Target: ribosomal protein eL8/eL30/eS12/Gadd45 domain-containing protein from Candidatus Woesearchaeota.

Target sequence: MKKAGAKGIKAEKIKEYLDQRRLVIGTDRTISSLKRGRLEAVFITTNTPERVIKDIRHYAGISNAKVVPLKIPNEEFGIVCKKQYPISVAGVVKA

Starting nanobody, numbered sequentially along the chain: DVQLQASGGGSVQAGGSLRLSCVASQNGSKIDLYGWYRQVPGSQRERVALIFEGNILYAGSVEGRFTISRDNAKNSIYLQMNNLKPEDSAVYYCRAFDSDEYWGQGTQVTVSS

Modelled complex:
Amino acid sequence: MKKAGAKGIKAEKIKEYLDQRRLVIGTDRTISSLKRGRLEAVFITTNTPERVIKDIRHYAGISNAKVVPLKIPNEEFGIVCKKQYPISVAGVVKA
Amino acid sequence: DVQLQASGGGSVQAGGSLRLSCVASQNGSKIDLYGWYRQVPGSQRERVALIFEGNILYAGSVEGRFTISRDNAKNSIYLQMNNLKPEDSAVYYCRAFDSDEYWGQGTQVTVSS
């Protein structure tokens, strides 16, 4: 079965979310927004810590948000998000 | 699909310079993220430099000595390596990402003291 985003998300699309101000950056802010049901998707990187992944999947299951594993490490995700620090988790706010 | 061809490696004395090149075949894809990694046998590949549009990130060990750049017209990225040190000796790989990852085959850089 093929779903949108199953192949992976292009960096250009992440940039679009950022430009639209729909991207919540950082583990704590993303989990908080996820608990409030405000996210449609959550990105994790290839090196997001396992305990964080477990928390993300738990809350995403409750709020019916999609968890999208990126094929880049947090250093690359950070630069895609125009930050000078690694980013392990980010969420996409519902339109 | 994207193919990456890296070149420009070679042997130089410490203090010397080399310029690595990586030519991307886009095959209809628009690549946003490029980088250079390097690997010494027995170790994991380590990040040397990344470029995403105008945003650039360097490993601390190479900052001030290496410069990554992109020429969109030639579909190429470059790594200018100045003031080379023996610890810079490694196989250098170019990397790209759009929705999947791509790696070049690598080019050997050897810096002798």

All structures and binding effects here were computed rather than measured, and may be mistaken.

## Candidate 1: position 33

For leucine 33 to phenylalanine in CDR1, the model expected binding to fall far below that of the starting design, the initial baseline. The binder's Leu33 had rested against target Glu76, but with phenylalanine the complex could not be placed reliably. The rigid ring may have needed more room than this helical surface allowed. Leucine stayed.

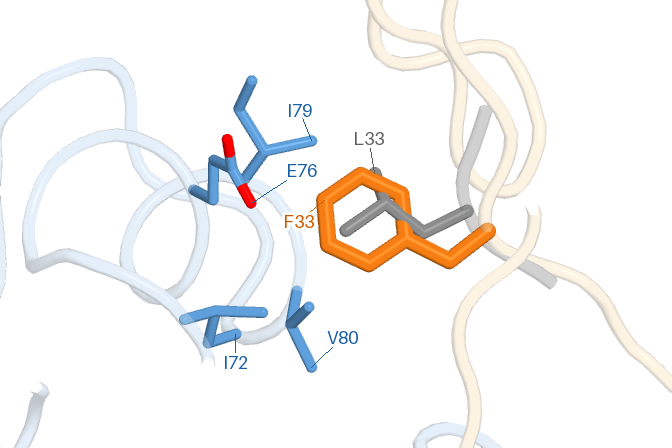
Leucine 33 to phenylalanine, with the old side chain in gray, the new one in orange, and target Ile72, Glu76, Ile79 and Val80 in blue. Dashes in these pictures mark polar contacts in a single prediction; the text goes by what most predictions agree on, which may be fewer bonds.

## Candidate 2: positions 52, 53, 55 and 97

Together, phenylalanine 52 to leucine, glutamate 53 to aspartate, asparagine 55 to glycine and phenylalanine 97 to asparagine were predicted to make the binder far inferior to the baseline. In CDR2, Phe52 had covered target Ile79 and Val80, Glu53 had formed a salt bridge with target Lys15, and Asn55 had touched target Ile79. Phe97 in CDR3 had met target Ala11, Lys71 and Ile72. No dependable pose emerged, perhaps because shrinking all four removed too much contact surface. The edits were discarded.

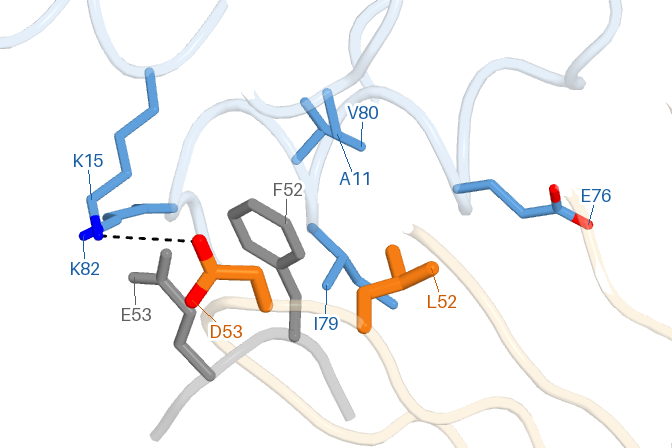
Phenylalanine 52 to leucine and glutamate 53 to aspartate, beside target Lys15, Ile79 and Val80.

## Candidate 3: position 100

Aspartate 100 to glutamate in CDR3 left modelled complex formation essentially unaffected. The longer side chain kept the salt bridge with target Lys71 and also lay against that lysine. Either acid apparently reached the charge well enough, and the baseline was kept.

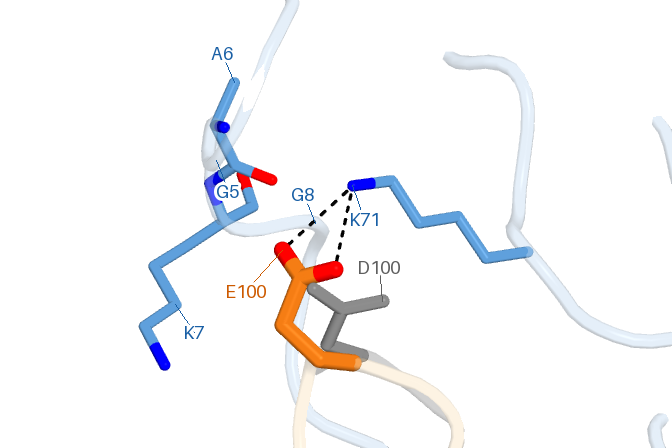
Aspartate 100 to glutamate, near target Lys7, Gly8 and Lys71.

## Candidate 4: position 32

The computed binding call for aspartate 32 to serine in CDR1 was a gain. Asp32 had made no lasting contact, whereas Ser32 sat against target Glu12 and hydrogen-bonded to it through both backbone and side chain. Removing a negative charge plausibly let the loop approach the glutamate. Elsewhere, binder Leu57 reached target Gln84, while binder Asp98 lost its backbone bond to target Ala11 and binder Ser99 left target Lys10. This candidate became the baseline.

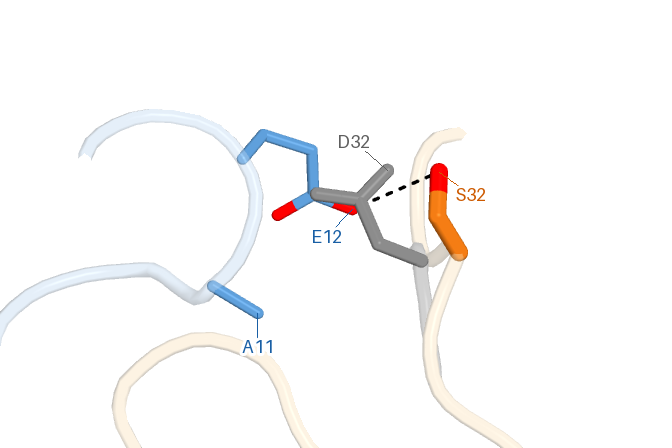
Aspartate 32 to serine, beside target Ala11 and Glu12.

## Candidate 5: position 57

With leucine 57 to arginine installed in CDR2, the nanobody was expected to prove an inferior binder. Arginine lay against target Tyr85 instead of Gln84. Binder Ser32 lost its packing and backbone bond with target Glu12, and binder Phe52 left target Ala11, while CDR3 recovered its earlier contacts with target Lys10 and Ala11. This suggested an unfavorable shift across the interface, and the edit was not kept.

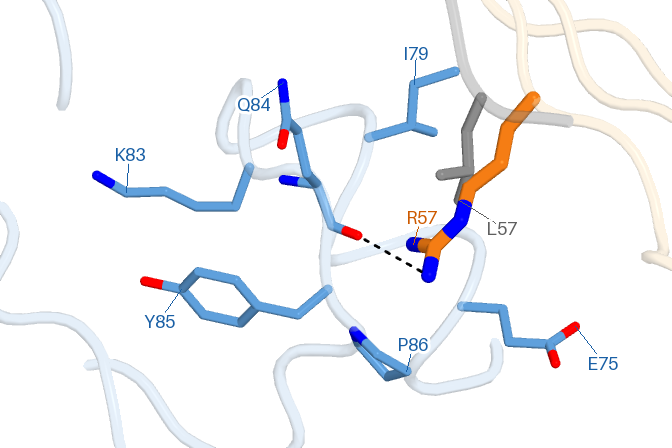
Leucine 57 to arginine, with target Ile79, Lys83, Gln84 and Tyr85.

## Candidate 6: positions 52, 57, 99 and 100

For the variant combining phenylalanine 52 to isoleucine, leucine 57 to lysine, serine 99 to leucine and aspartate 100 to glutamate, predicted affinity fell steeply. Binder Phe52 had spanned target Ala11, Lys15, Ile79 and Val80, and the other three had met target Gln84, Gly8 and Lys71, respectively. The candidate had no trustworthy bound arrangement and was dropped. Glutamate at 100 had been harmless alone, so suspicion fell on the remaining edits.

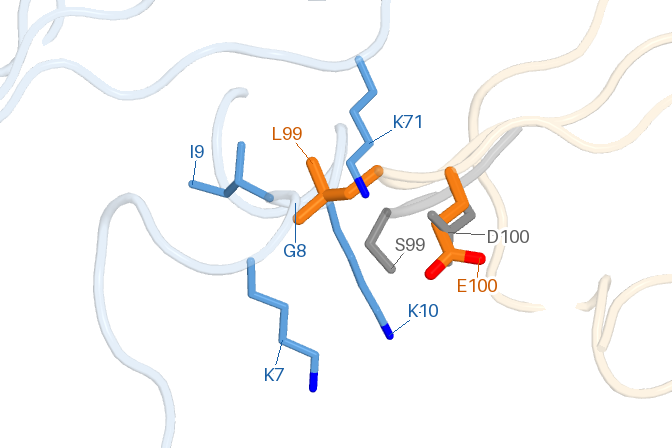
Serine 99 to leucine and aspartate 100 to glutamate, overlaid on the earlier design's pose near target Gly8, Lys10 and Lys71.

## Candidate 7: position 50

For leucine 50 to tyrosine in CDR2, the model expected binding to drop sharply. Leu50 had nestled against target Glu76 and Ile79, and with tyrosine no convincing complex formed. A long aromatic side chain probably did not fit so close to the target helix. The baseline was unchanged.

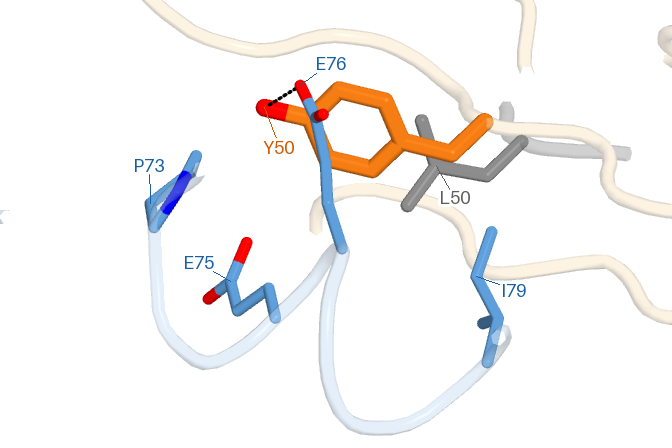
Leucine 50 to tyrosine, facing target Pro73, Glu75, Glu76 and Ile79.

## Candidate 8: position 99

Serine 99 to lysine in CDR3 made the binder inferior to the baseline in predicted binding. Lysine kept serine's contact with target Gly8 and extended to Ile9. Farther away, binder Ile56 and Leu57 lost hold of target Gln84, and binder Arg95 stopped packing against target Glu76. A new salt bridge from binder Arg47 to that glutamate evidently did not compensate, and the edit was set aside.

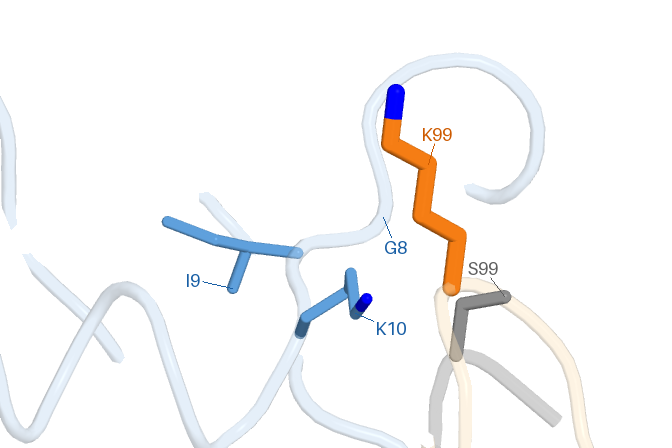
Serine 99 to lysine, beside target Gly8, Ile9 and Lys10.

## Candidate 9: position 50

Leucine 50 to arginine strongly disfavored complex formation in the model. Leucine's contacts with target Glu76 and Ile79 gave way to an uncertain pose. Although the target is acidic here, a compact hydrophobic fit seemed to matter more than a complementary charge, consistent with the tyrosine result. Leu50 remained.

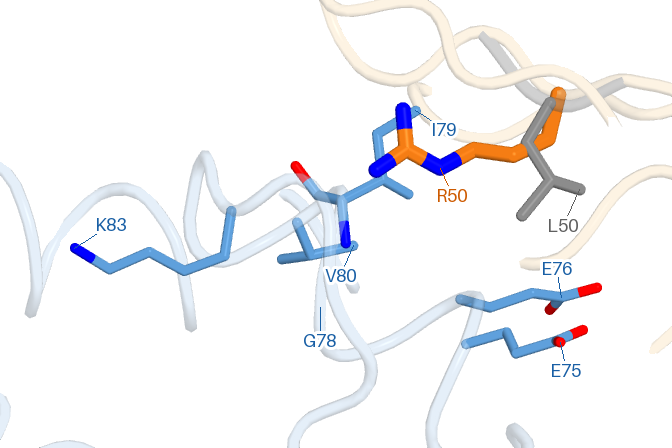
Leucine 50 to arginine, overlaid on the earlier design's pose beside target Glu75, Glu76 and Ile79.

## Candidate 10: positions 52, 53, 95 and 97

For phenylalanine 52 to tryptophan, glutamate 53 to tryptophan, arginine 95 to leucine and phenylalanine 97 to tryptophan, the predicted binding call was a large loss. The edits removed the charges that had paired binder Glu53 with target Lys15 and binder Arg95 with target Glu76. They also enlarged the rings facing target Ile79 and Val80 at one site and Lys71 and Ile72 at the other. Without a reliable pose, lost salt bridges could not be separated from crowding. None was kept.

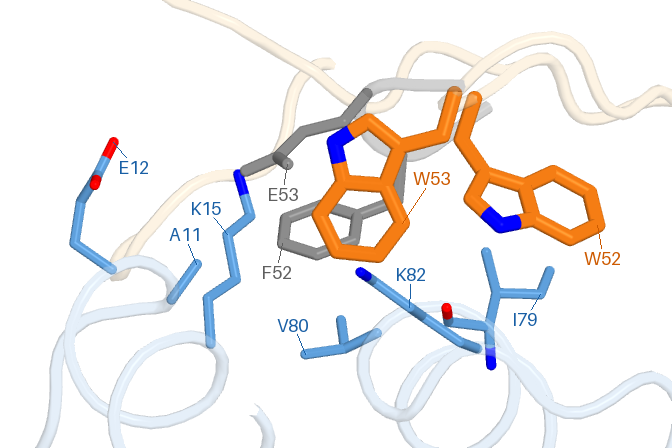
Phenylalanine 52 to tryptophan and glutamate 53 to tryptophan, near target Lys15, Ile79 and Val80.

## Candidate 11: position 99

With serine 99 to phenylalanine in place, the nanobody was predicted to be a much poorer binder. The ring spread over target Gly8, Ile9 and Lys10, but binder Leu50 and Phe52 both came away from target Ile79, and binder Ile56 lost its backbone bond to target Gln84. Bulk in CDR3 may have levered CDR2 off its patch. The edit was discarded.

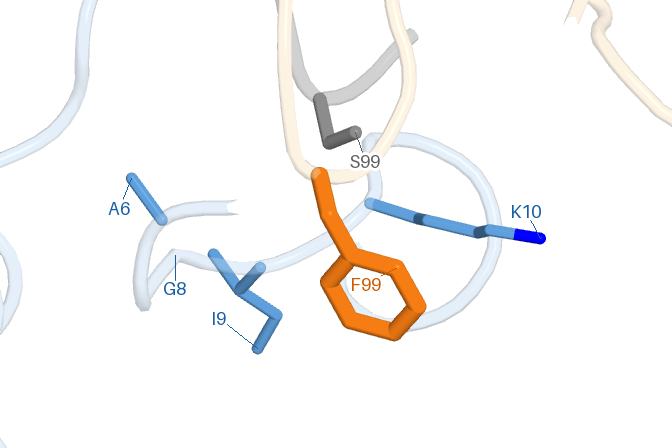
Serine 99 to phenylalanine, with target Gly8, Ile9 and Lys10.

## Candidate 12: position 99

For the serine 99 to glycine variant, computed affinity rose far above the baseline. Where serine had only leaned on target Gly8, glycine made a backbone-to-backbone hydrogen bond with it. Binder Asp98 gained a backbone hydrogen bond and a salt bridge with target Lys7, and binder Leu33 reached target Val80. Glycine's lack of a side chain and wider range of backbone angles probably let the two loops close together. This became the baseline, carrying Ser32 and Gly99.

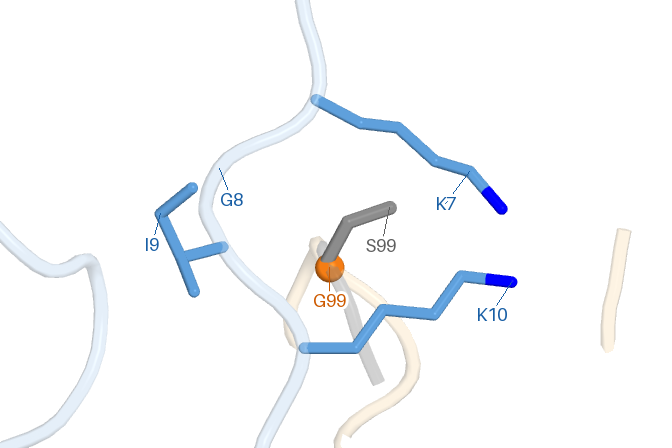
Serine 99 to glycine, beside target Lys7, Gly8, Ile9 and Lys10.

## Candidate 13: position 99

For glycine 99 to leucine, the model expected binding to fall a long way. Gly99 had bonded to the backbone of target Gly8, whereas the leucine variant could not be positioned with confidence. As with lysine and phenylalanine, a large side chain appeared to obstruct the close approach. Glycine stayed.

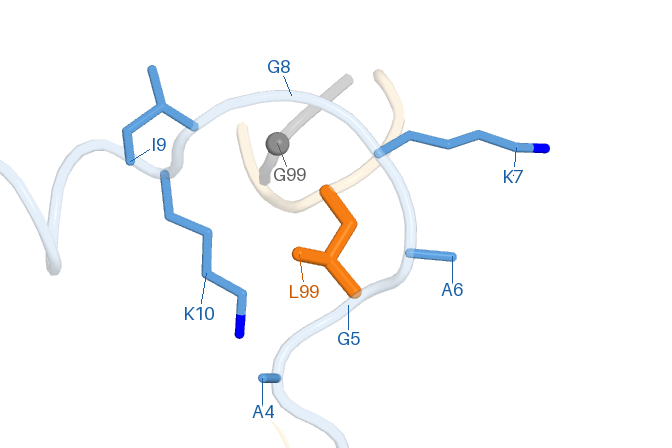
Glycine 99 to leucine, alongside target residues Ala4 through Lys10.

## Candidate 14: position 56

Isoleucine 56 to threonine in CDR2 left the binder on par with the baseline in predicted binding. Both residues hydrogen-bonded to target Gln84 through their backbone, which likely explained why the side chain mattered little. The baseline retained isoleucine.

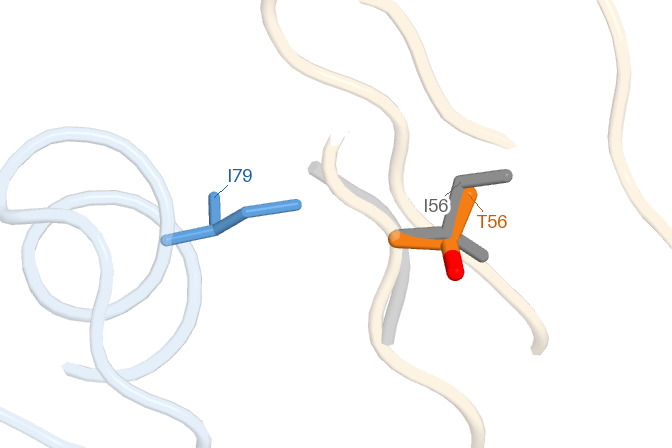
Isoleucine 56 to threonine, with target Ile79.

## Candidate 15: position 97

Phenylalanine 97 to aspartate was predicted to leave complex formation about the same. The ring had lain against target Lys71 and Ile72, while aspartate only grazed Ile72. Binder Ser32 lost its side-chain bond to target Glu12 and packing against target Glu75 thinned, but binder Arg47 gained a salt bridge with target Glu76. These shifts may have balanced out. The ring seemed dispensable here, though the baseline kept it.

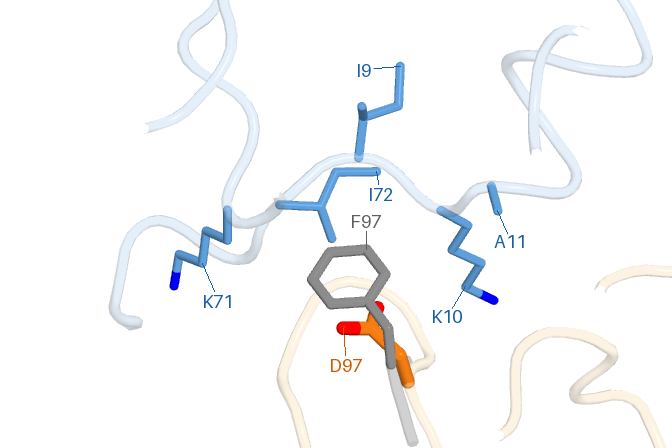
Phenylalanine 97 to aspartate, near target Lys10, Ala11, Lys71 and Ile72.

## Candidate 16: positions 54, 57, 100 and 101

The modelled binding call for glycine 54 to aspartate, leucine 57 to arginine, aspartate 100 to glutamate and glutamate 101 to proline together was a gain. In CDR2, Arg57 kept leucine's contact with target Gln84, added Ile79 and hydrogen-bonded to the backbone of target Lys83, while binder Ile56 lost its bond to Gln84. Binder Asp54, like the glycine before it, made no stable contact. In CDR3, Glu100 kept the salt bridge with target Lys71 and added packing there, Pro101 brushed the same lysine, and Phe97 reached target Lys10.

No single edit could be credited. On earlier baselines, arginine at 57 alone had been a loss and glutamate at 100 neutral, so the surrounding sequence may have mattered. All four entered the baseline.

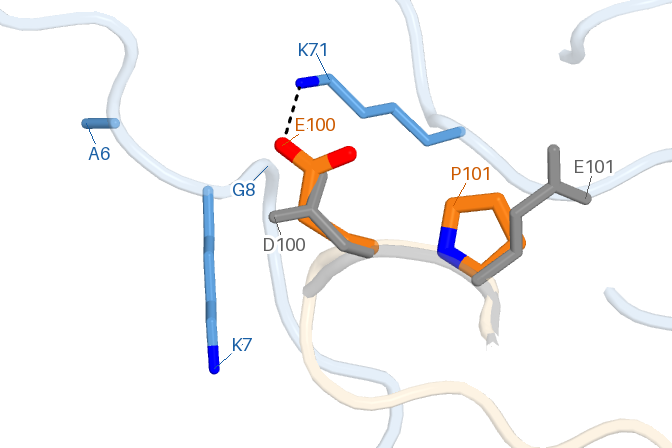
Aspartate 100 to glutamate and glutamate 101 to proline, near target Lys7 and Lys71.

## Candidate 17: positions 29, 53, 57 and 99

With serine 29 to threonine, glutamate 53 to glycine, arginine 57 to alanine and glycine 99 to serine installed, the nanobody was expected to bind less well. Binder position 29 stayed out of steady contact. Gly53 gave up the salt bridge with target Lys15, Ala57 only skimmed target Ile79, and Ser99 touched target Gly8 and Lys10 without glycine's backbone bond. Binder Ser32 also lost its backbone bond to target Glu12. Any of these losses could have contributed, and the baseline stood.

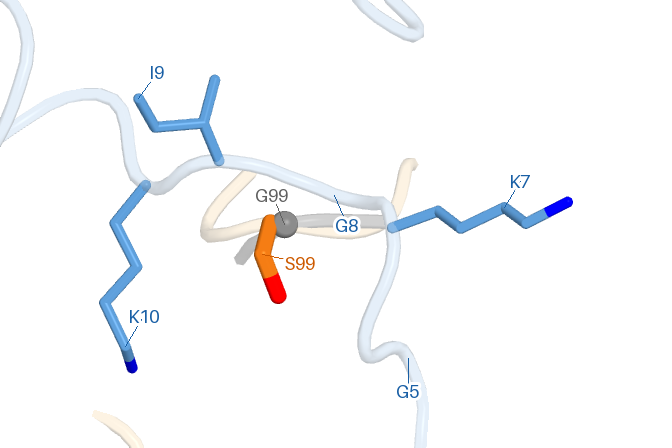
Glycine 99 to serine, beside target Lys7, Gly8 and Lys10.

## Candidate 18: position 31

For the isoleucine 31 to arginine variant, predicted affinity fell below the baseline. In CDR1, isoleucine had scarcely reached target Glu12. Arginine settled against it, but neighboring binder Ser32 lost its hydrogen bonds and packing with that glutamate. Arginine seemed to displace a better partner without forming a salt bridge of its own, and it was not kept.

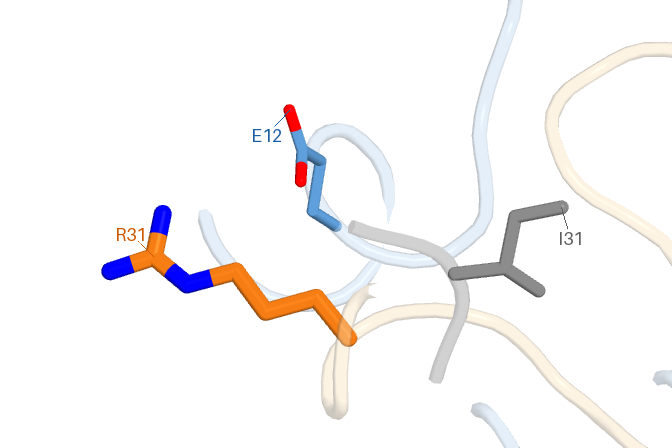
Isoleucine 31 to arginine beside target Glu12, with the old binder overlaid on the new pose.

## Candidate 19: positions 32, 53, 100 and 102

For serine 32 to histidine, glutamate 53 to lysine, glutamate 100 to aspartate and tyrosine 102 to phenylalanine, the model expected binding to hold. His32 reproduced serine's bonds to target Glu12, and Lys53 still touched target Lys15, though without a salt bridge. Asp100 stayed paired with target Lys71, and position 102 remained at the fringe of target Lys7. The salt bridge at 53 therefore looked nonessential, unless another edit masked its loss. The baseline was retained.

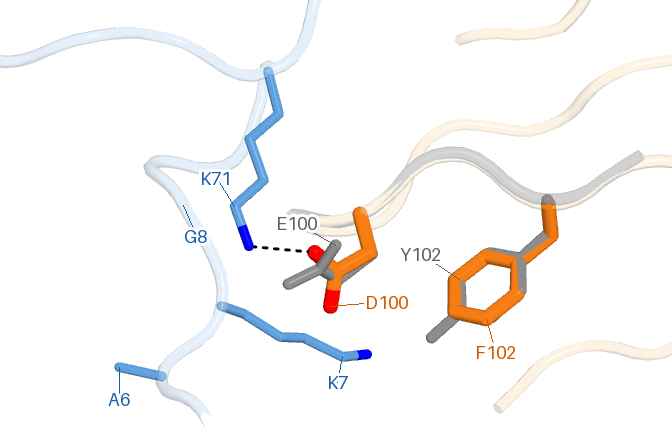
Glutamate 100 to aspartate and tyrosine 102 to phenylalanine, near target Lys7 and Lys71.

## Final design

Candidate 16 was the best overall, with a confidently modelled interface and predicted binding far better than the start. It carried aspartate 32 to serine, glycine 54 to aspartate, leucine 57 to arginine, serine 99 to glycine, aspartate 100 to glutamate and glutamate 101 to proline.

Final sequence: DVQLQASGGGSVQAGGSLRLSCVASQNGSKISLYGWYRQVPGSQRERVALIFEDNIRYAGSVEGRFTISRDNAKNSIYLQMNNLKPEDSAVYYCRAFDGEPYWGQGTQVTVSS

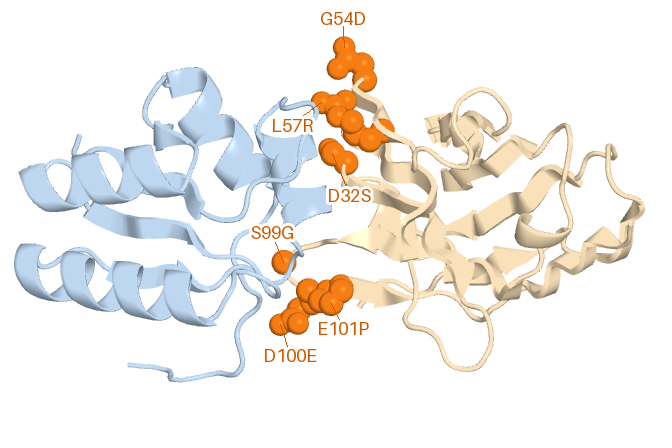
The final complex, with the target in pale blue, the binder in pale orange, and side chains that differ from the start as orange spheres.

## What the predictions favored

The predictions favored keeping binder Leu33, Leu50 and Phe52 as a hydrophobic core against the target helix bearing Glu76, Ile79 and Val80, although Phe52 was only edited in combinations. Around that core, binder Tyr37 and Arg95 bonded to target Glu76, and binder Arg47 paired with target Glu75. None of those three was tested alone.

The clearest gains came from smaller residues at the edges. Glycine at binder position 99 allowed backbone pairing with target Gly8, and a neutral hydrogen-bonding residue at 32, serine or possibly histidine, suited target Glu12. Acids at binder positions 98 and 100 complemented target Lys7, Lys10 and Lys71. Arginine at 57 was favored only as part of a group, while positions 56 and 97 tolerated threonine and aspartate, respectively.

The predictions argued against an aromatic ring at binder position 33, bulky or charged replacements at 50, large side chains at 99, an acid at 32 and arginine at 31. Extra contact at an edited residue was generally a poor trade when it loosened the binder's hold on target Glu12 or Ile79.